The target is a bacterial protein of the DUF2203 family. Its binding site combines helical surface with neighboring strands and loops.

Target sequence: MNYQHTIHFTLEAANDKLDNIKADIEEMMNLKRKLDQKGFDVYSHSYLGGSGPNGQGAFPEEMEGLINILRRLNDDGVIVKGIDRGLVDFPHLRNNGEEVYLCWKYGEGDINWWHTIPDGFSGRRNISEL

Starting binder, an antibody Fv: VH: QVQLKESGPGLVAPSQSLSITCTVSGFSLTRYSVNWIRQPPGKGLEWLGMIEWQGGTLYNSALKSRLSITKDNSKSQVFLKMNSLQTDDTARYYCARDLSRLDPSLVFNYWGQGTLVTVSA VL: DIQMTQTTSSLSASLGDRVTISCRASHDVYHFLNWYQQKPDGTLKLLIYYIEYLQSGVPSRFSGSGSGTDYSLTISNLEQEDVATYFCQQSFADPATFGGGTKLEIK

Structure prediction before any mutation:
Amino acid sequence: MNYQHTIHFTLEAANDKLDNIKADIEEMMNLKRKLDQKGFDVYSHSYLGGSGPNGQGAFPEEMEGLINILRRLNDDGVIVKGIDRGLVDFPHLRNNGEEVYLCWKYGEGDINWWHTIPDGFSGRRNISEL
Amino acid sequence: QVQLKESGPGLVAPSQSLSITCTVSGFSLTRYSVNWIRQPPGKGLEWLGMIEWQGGTLYNSALKSRLSITKDNSKSQVFLKMNSLQTDDTARYYCARDLSRLDPSLVFNYWGQGTLVTVSA
Amino acid sequence: DIQMTQTTSSLSASLGDRVTISCRASHDVYHFLNWYQQKPDGTLKLLIYYIEYLQSGVPSRFSGSGSGTDYSLTISNLEQEDVATYFCQQSFADPATFGGGTKLEIK
């Protein structure tokens, strides 16, 4: 087996995890909005591939809070695909052995969508086809 | 400074195809999504679709069968193609940058000036 | 699709007035509600995103509020450059959809 991820969720486990992380996803979105209002580029942080803050000084407290949330989600195997929309993917193994993503966006209730890893959000299919 | 500028044909005959180019500067197409929005004369705004920083596309389902959005990252250009034009496709066509770096928010923080396309025999 | 409705298509006000423009969504948009200004020449710019956050460079006399399906844009101390058409837009669901616009004129 040559899977991209080591942590995989059943649909039931992903929905259970989602219930536990919804508050973190809401706070993630809130912190991003606050940082945008302050004029900070969140992608300047090294965790998101950046070189650190422009000029002098440390990142504001909101930035460290955001990064801490992203780290916790990643450690749980949850893939954040969009900070602003609360878009997350859960790695999943279909019965045929195919590795896919269960896909959820803030406000959608239980998970109803999935997509192949290369198709992304725009190629998501209803869970009835899983 | 972020800029987007649309360049299109002006006048197109019905049943033909529309091609519009959005040329961008002040940001990279490898980091931001670009959207297409149109406005028929005297009417409201309609989102057509977008191309993400990785090259994935998302289209308004009402128009999906007629739309194609592509880009050339090295030329800083995004391309809209629309097939099978009708007179009600007459509109001002805008390109706009997504607010969010990388994954899109569908919030449009910088707009081109728009280009008028008239579909007439 | 989520339908966005601005029932007031035009309104007139005097310089210095406070004006409020309303927007209703057919479904809850979960804070994903944005406002745009279109000048008479067709130029569009973002004013407010996620209900209440001002885009960089937008004067503080613009403010937004609302929740669920009901949203408002308020312009305090109306100025001549505020003559424009104002659109709400939801960014919660695909496709992104806009209200029909509210044209603001100075008496």
């Amino acid at each position: 087996m040559n899977y991209q991820h080591t942590i995989h969720f059943t649909l039931e486990a992903a929905n259970d995890k989602l219930d536990n992380i919804k508050a973190d996803i809401e706070e993630m979105m809130n912190l991003k909005r606050k940082l945008d209002q302050k004029g900070f580029d969140v992608y300047s942080h090294s965790y998101l591939g950046g070189s650190g803050p422009n000029g002098q000084g440390a990142f504001p407290e909101e930035m460290e809070g955001l990064i801490n949330i992203l780290r916790r989600l990643n450690d749980d195997g949850v893939i954040v695909k969009g900070i602003d929309r609360g878009l997350v993917d859960f790695p999943h193994l279909r019965n045929n052995g195919e590795e896919v993503y269960l896909c959820w966006k803030y406000g959608e209730g239980d998970i109803n969508w999935w997509h192949t890893i290369p198709d992304g959000f725009s190629g998501r299919r209803n869970i009835s086809e899983l | 400074q972020v800029q987007l500028k649309e360049s299109g044909p002006g006048l197109v005959a019905p049943s033909q195809s529309l091609s519009i180019t959005c040329t961008v500067s002040g940001f990279s197409l490898t980091r931001y999504s670009v959207n297409w929005i149109r406005q028929p004369p005297g009417k409201g705004l309609e989102w057509l679709g977008m191309i993400e920083w990785q090259g994935g596309t998302l289209y308004n389902s009402a128009l999906k069968s007629r739309l194609s959005i592509t880009k050339d990252n090295s030329k800083s250009q995004v391309f809209l193609k629309m097939n099978s034009l009708q007179t009600d496709d007459t509109a001002r066509y805008y390109c706009a940058r997504d607010l969010s770096r990388l994954d899109p928010s569908l919030v449009f923080n910088y707009w081109g000036q728009g280009t008028l396309v008239t579909v007439s025999a | 699709d989520i339908q966005m409705t601005q029932t007031t298509s035009s309104l007139s006000a005097s310089l210095g007035d406070r004006v409020t423009i309303s927007c209703r969504a057919s479904h809850d948009v979960y804070h994903f509600l944005n406002w745009y200004q279109q000048k008479p020449d067709g130029t569009l710019k973002l004013l407010i995103y996620y209900i209440e956050y001002l885009q960089s460079g937008v004067p503080s006399r613009f403010s937004g509020s609302g929740s669920g399906t009901d949203y408002s844009l308020t312009i305090s101390n109306l100025e001549q450059e505020d003559v424009a058409t104002y659109f709400c837009q939801q960014s919660f669901a695909d496709p992104a959809t806009f209200g029909g616009g509210t044209k603001l004129e100075i008496k």

Binder residues carry H: for the heavy chain or L: for the light chain, and target residues have no prefix. Numbering is sequential along each chain, without an antibody scheme. All structures and outcomes here are model predictions, untested by experiment. Each round edits the reference, meaning the best design so far.

## Round 1: CDR-H3 and CDR-L1

H:D103 rests against K81 and G82, and L:F32 against R85 and Y106. Is predicted binding worse or better with H:D103F+L:F32W?

Result: Far worse. The variant cannot be placed reliably on the target. The larger side chains may crowd the interface, but neither edit can be blamed alone.

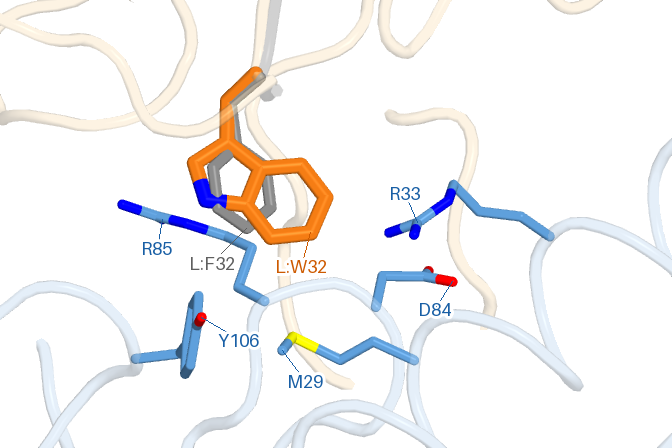
L:F32W, with the old side chain gray, the new one orange, and target residues including R85 and Y106 blue. Each close-up shows one of several predicted models, with close polar atoms joined by dashes; the description keeps to bonds found in a majority of the models.

## Round 2: H:N109

H:N109, in CDR-H3, makes no lasting target contact. How would the predicted affinity of an H:N109A variant compare with the reference?

Result: Roughly unchanged. Alanine makes no lasting contact either, which probably explains the tie. The edit is not kept.

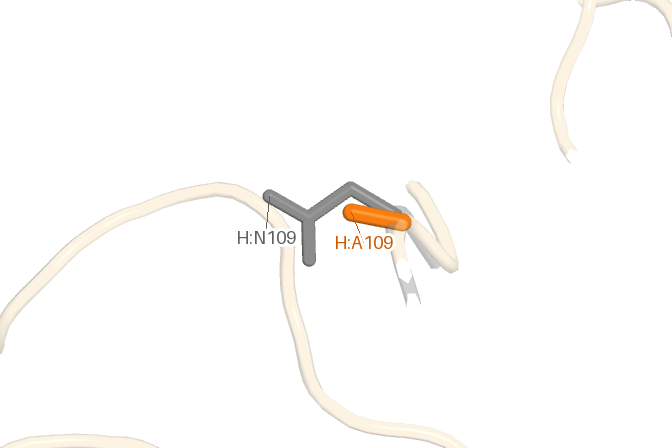
H:N109A, with no target residue near enough to draw.

## Round 3: H:D103

H:D103 lies against K81 and G82. Can the H:D103E variant out-bind the reference in the model?

Result: No, it ties. Glutamate keeps the charge and touches the same residues, so its extra length appears tolerated without adding anything here. Aspartate stays.

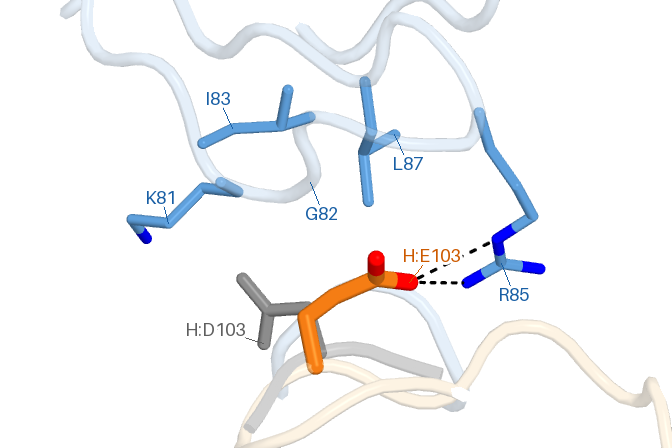
H:D103E beside target K81, G82, I83 and R85.

## Round 4: CDR-H2 and CDR-L2

The backbone of H:T57 hydrogen-bonds to S122, while L:Y50 leans on R33. Does H:T57A+L:Y50E help predicted binding, hurt it, or neither?

Result: It hurts. L:E50 forms a salt bridge with R33, but H:A57 only grazes S122. The charge pair may not repay the lost ring packing and hydrogen bond, though the edits are not tested separately.

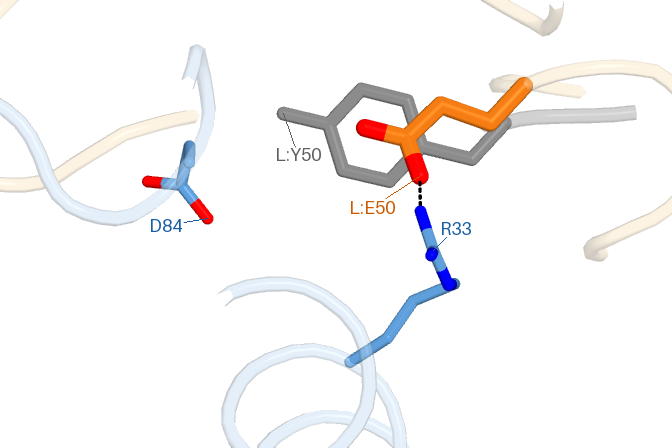
L:Y50E with target R33 and D84.

## Round 5: H:S100

H:S100, in CDR-H3, hydrogen-bonds to D84. Is modelled binding worse or better with H:S100N?

Result: Neither. Asparagine keeps the bond, suggesting that either small donor serves. H:R101 loses its packing against Y43 at no evident net cost. Serine stays.

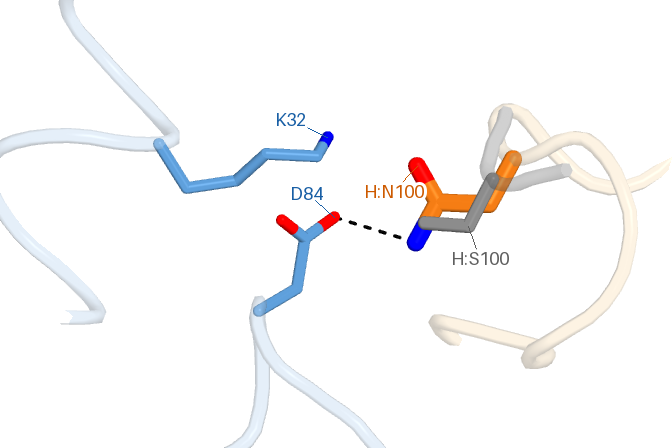
H:S100N with target K32 and D84.

## Round 6: L:Y53

L:Y53, in CDR-L2, covers the helical residues R33 and Q37. Imagine a binder differing only by L:Y53W: how would its computed affinity compare?

Result: Lower than the reference. Tryptophan touches the same residues, so the contacts do not explain the drop. Its larger ring may fit this surface less well.

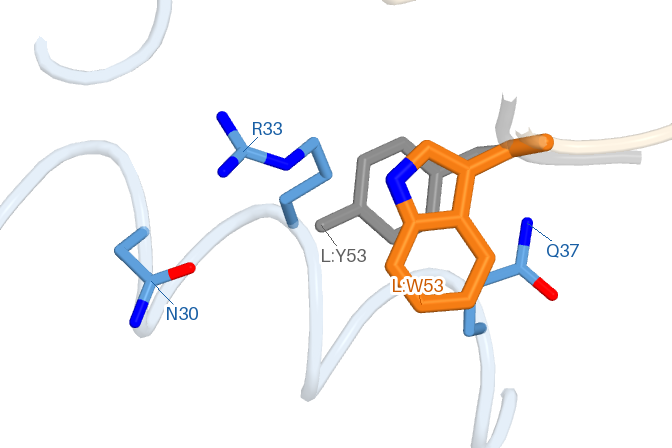
L:Y53W beside target N30, R33 and Q37.

## Round 7: CDR-H3, CDR-L1 and CDR-L2

H:R101 forms a salt bridge with D41 and touches Y43. L:F32 contacts R85 and Y106, and the L:L54 backbone hydrogen-bonds to Q37. Is H:R101F+L:F32Y+L:L54D predicted to out-bind the reference?

Result: No, it falls far short. No dependable binding arrangement emerges. Phenylalanine cannot keep the salt bridge, but the added hydroxyl or acid on the light chain could also be responsible.

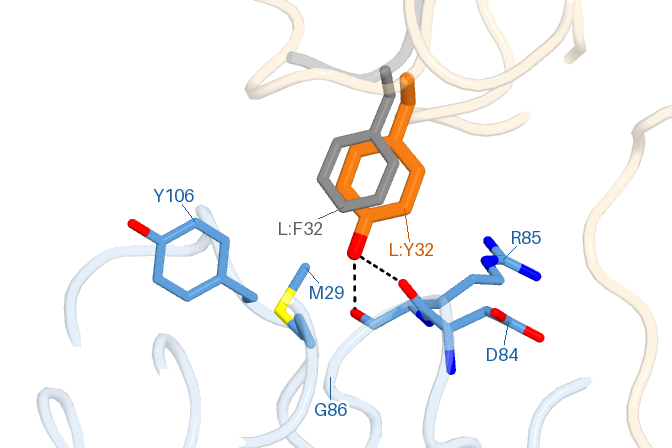
L:F32Y among target M29, D84, R85 and Y106.

## Round 8: CDR-L1 and CDR-L3

L:Y30 sits against the loop residues Y106 and G107. L:F92 touches G107 and hydrogen-bonds through its backbone to K105. Is L:Y30K+L:F92L helpful, harmful or neutral for predicted binding?

Result: Helpful, and this variant becomes the reference. Both new side chains meet Y106, and the K105 bond persists. Elsewhere, H:D103 gains hydrogen bonds to Y43 and the backbone of I83 and D84. Shedding the rings may let CDR-H3 settle more snugly, though neither edit earns the credit alone.

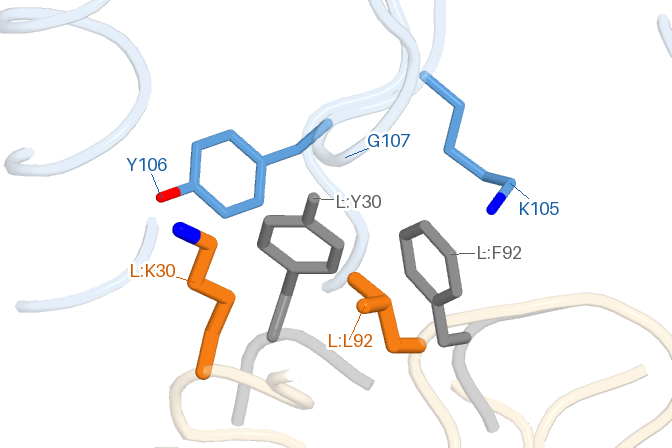
L:Y30K+L:F92L beside target K105, Y106 and G107.

## Round 9: H:D103 and H:S105

H:D103 now bonds to Y43 and the I83 and D84 backbone, touching G82 and lying near the like charge of D84. H:S105 also touches D84. Is expected binding worse or better with H:D103Q+H:S105R?

Result: Far worse, with no trustworthy model of the complex. Arginine near D84 looks complementary but may be too bulky, and neutral glutamine may hold the backbone less well than an acid.

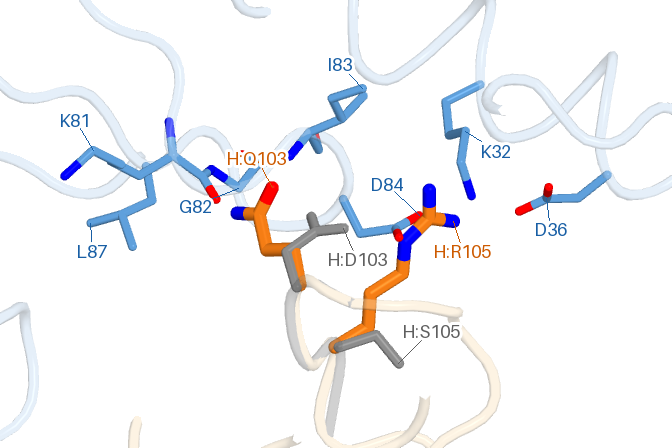
H:D103Q+H:S105R laid onto the earlier design's pose, near target G82, I83 and D84.

## Round 10: H:R101 to H:D103

H:R101 pairs with D41, H:L102 rests on Y43, and H:D103 bonds to Y43 and the I83 and D84 backbone. How would predicted affinity compare after H:R101E+H:L102Y+H:D103E?

Result: Far higher, and all three edits are carried forward. H:E101 and H:Y102 both contact Y43. H:E103 lies along G82 to D84 and hydrogen-bonds to the backbone of I83, D84 and R85. L:L92 gains a backbone bond to R85 and loses its Y106 contact.

A carboxylate suits backbone NH groups, and this fit, with the packing around Y43, may outweigh having H:E101 near D41 and H:E103 near D84. Since H:D103E alone only ties in round 3, any benefit from it seems to depend on the other changes.

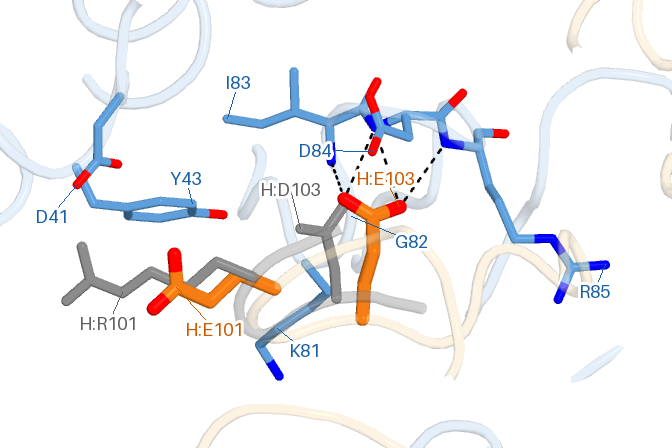
H:R101E+H:D103E with target D41, Y43 and K81 through R85.

## Round 11: H:E52

H:E52, in CDR-H2, only brushes F121 and S122. Can H:E52M beat the reference in predicted binding?

Result: No, it falls short. Methionine settles against S122 and L:Y49 gains a hydrogen bond to Q37, so the contacts do not account for the loss. The missing charge may matter.

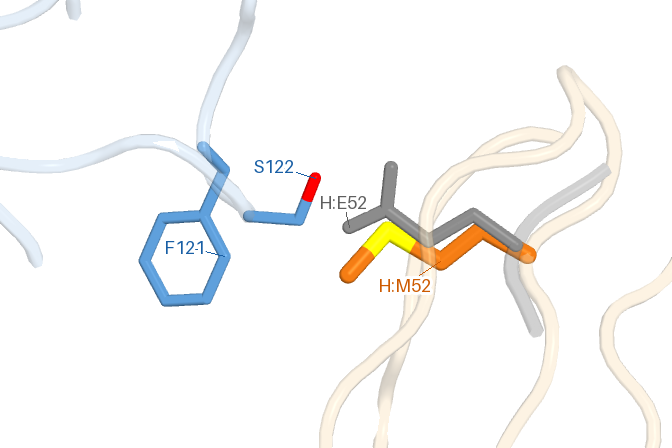
H:E52M beside target F121 and S122.

## Round 12: H:E52 again

Glutamine has nearly the shape of H:E52, which skims F121 and S122, but no charge. Does H:E52Q help computed binding, hurt it, or neither?

Result: It hurts greatly. Glutamine just reaches S122, a contact change too small to explain this. Both replacements remove the negative charge, suggesting a role in longer-range attraction or loop shape.

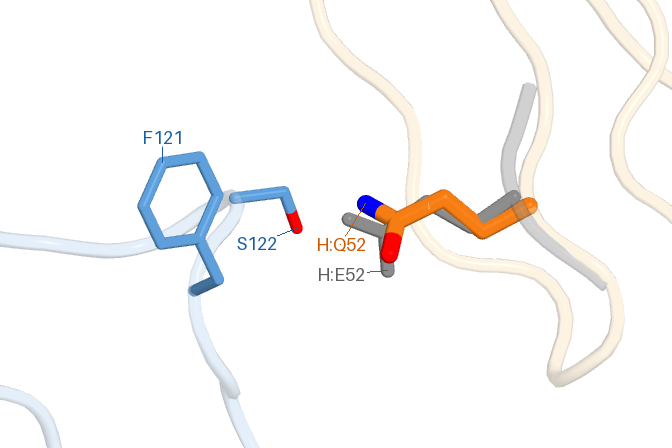
H:E52Q beside target F121 and S122.

## Round 13: H:L99

H:L99, in CDR-H3, has no consistent partner on the target. Is predicted binding worse or better with H:L99K?

Result: Better, and the edit joins the reference. Lysine forms a salt bridge with the helical residue D36. The gain likely comes from its long, positive side chain reaching an acid that leucine cannot pair with.

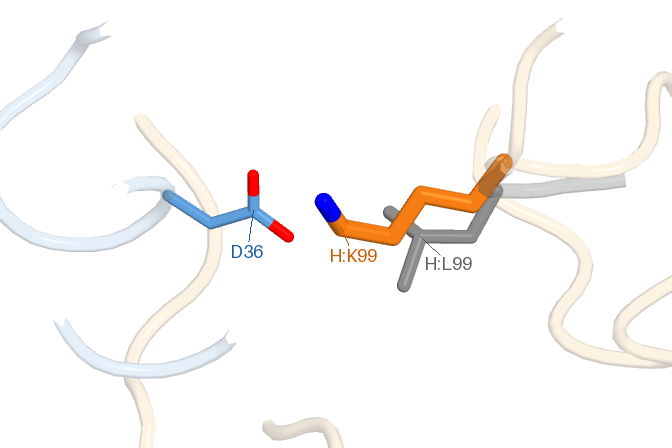
H:L99K with target D36.

## Round 14: CDR-H3, CDR-L1 and CDR-L3

H:E101 touches Y43 near D41, L:F32 contacts R85 and Y106, and L:A93 grazes K105. How would the modelled affinity of H:E101W+L:F32Y+L:A93Y compare?

Result: Far lower than the reference, and the binder's placement becomes uncertain. Every edit adds bulk, so crowding is plausible. All variants that enlarge L:F32 fare this badly, but each carries other edits too.

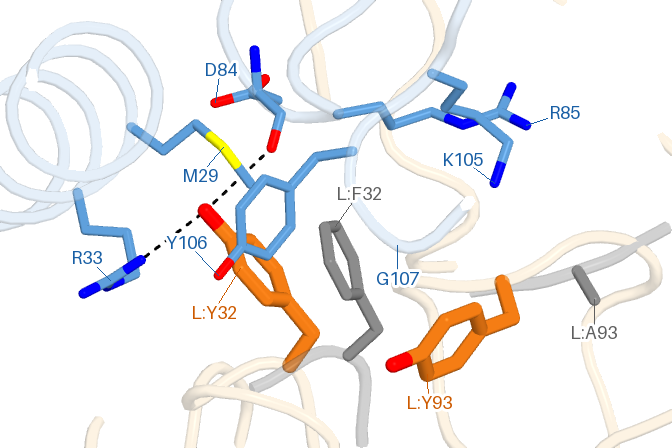
L:F32Y+L:A93Y near target R85, K105, Y106 and G107.

## The final design

The best design is the round 13 variant, carrying H:L99K+H:R101E+H:L102Y+H:D103E+L:Y30K+L:F92L. It is predicted to bind far better than the start, with a confidently modelled interface.

Final sequence: VH: QVQLKESGPGLVAPSQSLSITCTVSGFSLTRYSVNWIRQPPGKGLEWLGMIEWQGGTLYNSALKSRLSITKDNSKSQVFLKMNSLQTDDTARYYCARDKSEYEPSLVFNYWGQGTLVTVSA VL: DIQMTQTTSSLSASLGDRVTISCRASHDVKHFLNWYQQKPDGTLKLLIYYIEYLQSGVPSRFSGSGSGTDYSLTISNLEQEDVATYFCQQSLADPATFGGGTKLEIK

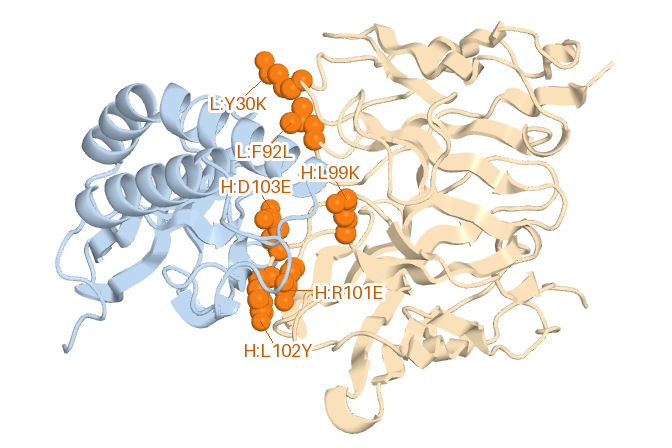
The final complex, with the target pale blue, the binder pale orange, and side chains that differ from the start as orange spheres.

## What does this target want from a binder?

The predictions favor a CDR-H3 that follows the stretch from G82 to R85. An acid at H:103 accepts backbone hydrogen bonds, a small donor at H:100 meets D84, and H:P104 and H:L106 engage R85. Lysine at H:99 reaches D36, while H:E101 and H:Y102, favored as a set with H:E103, contact Y43.

On the light chain, they favor lysine at L:30 together with leucine at L:92, beside K105 and Y106. L:F32 covers R85 and Y106, L:D94 pairs with R85, and L:H31, L:Y50 and L:Y53 meet the helix around R33.

They argue against neutralizing H:E52 or placing tryptophan at L:53. Less certainly, because those edits come in groups, they disfavor enlarging L:F32, aromatics at H:101 or H:103, and arginine at H:105. Charge pairing alone is a poor guide here, since a design can gain a salt bridge and fall in predicted affinity, or lose one and rise.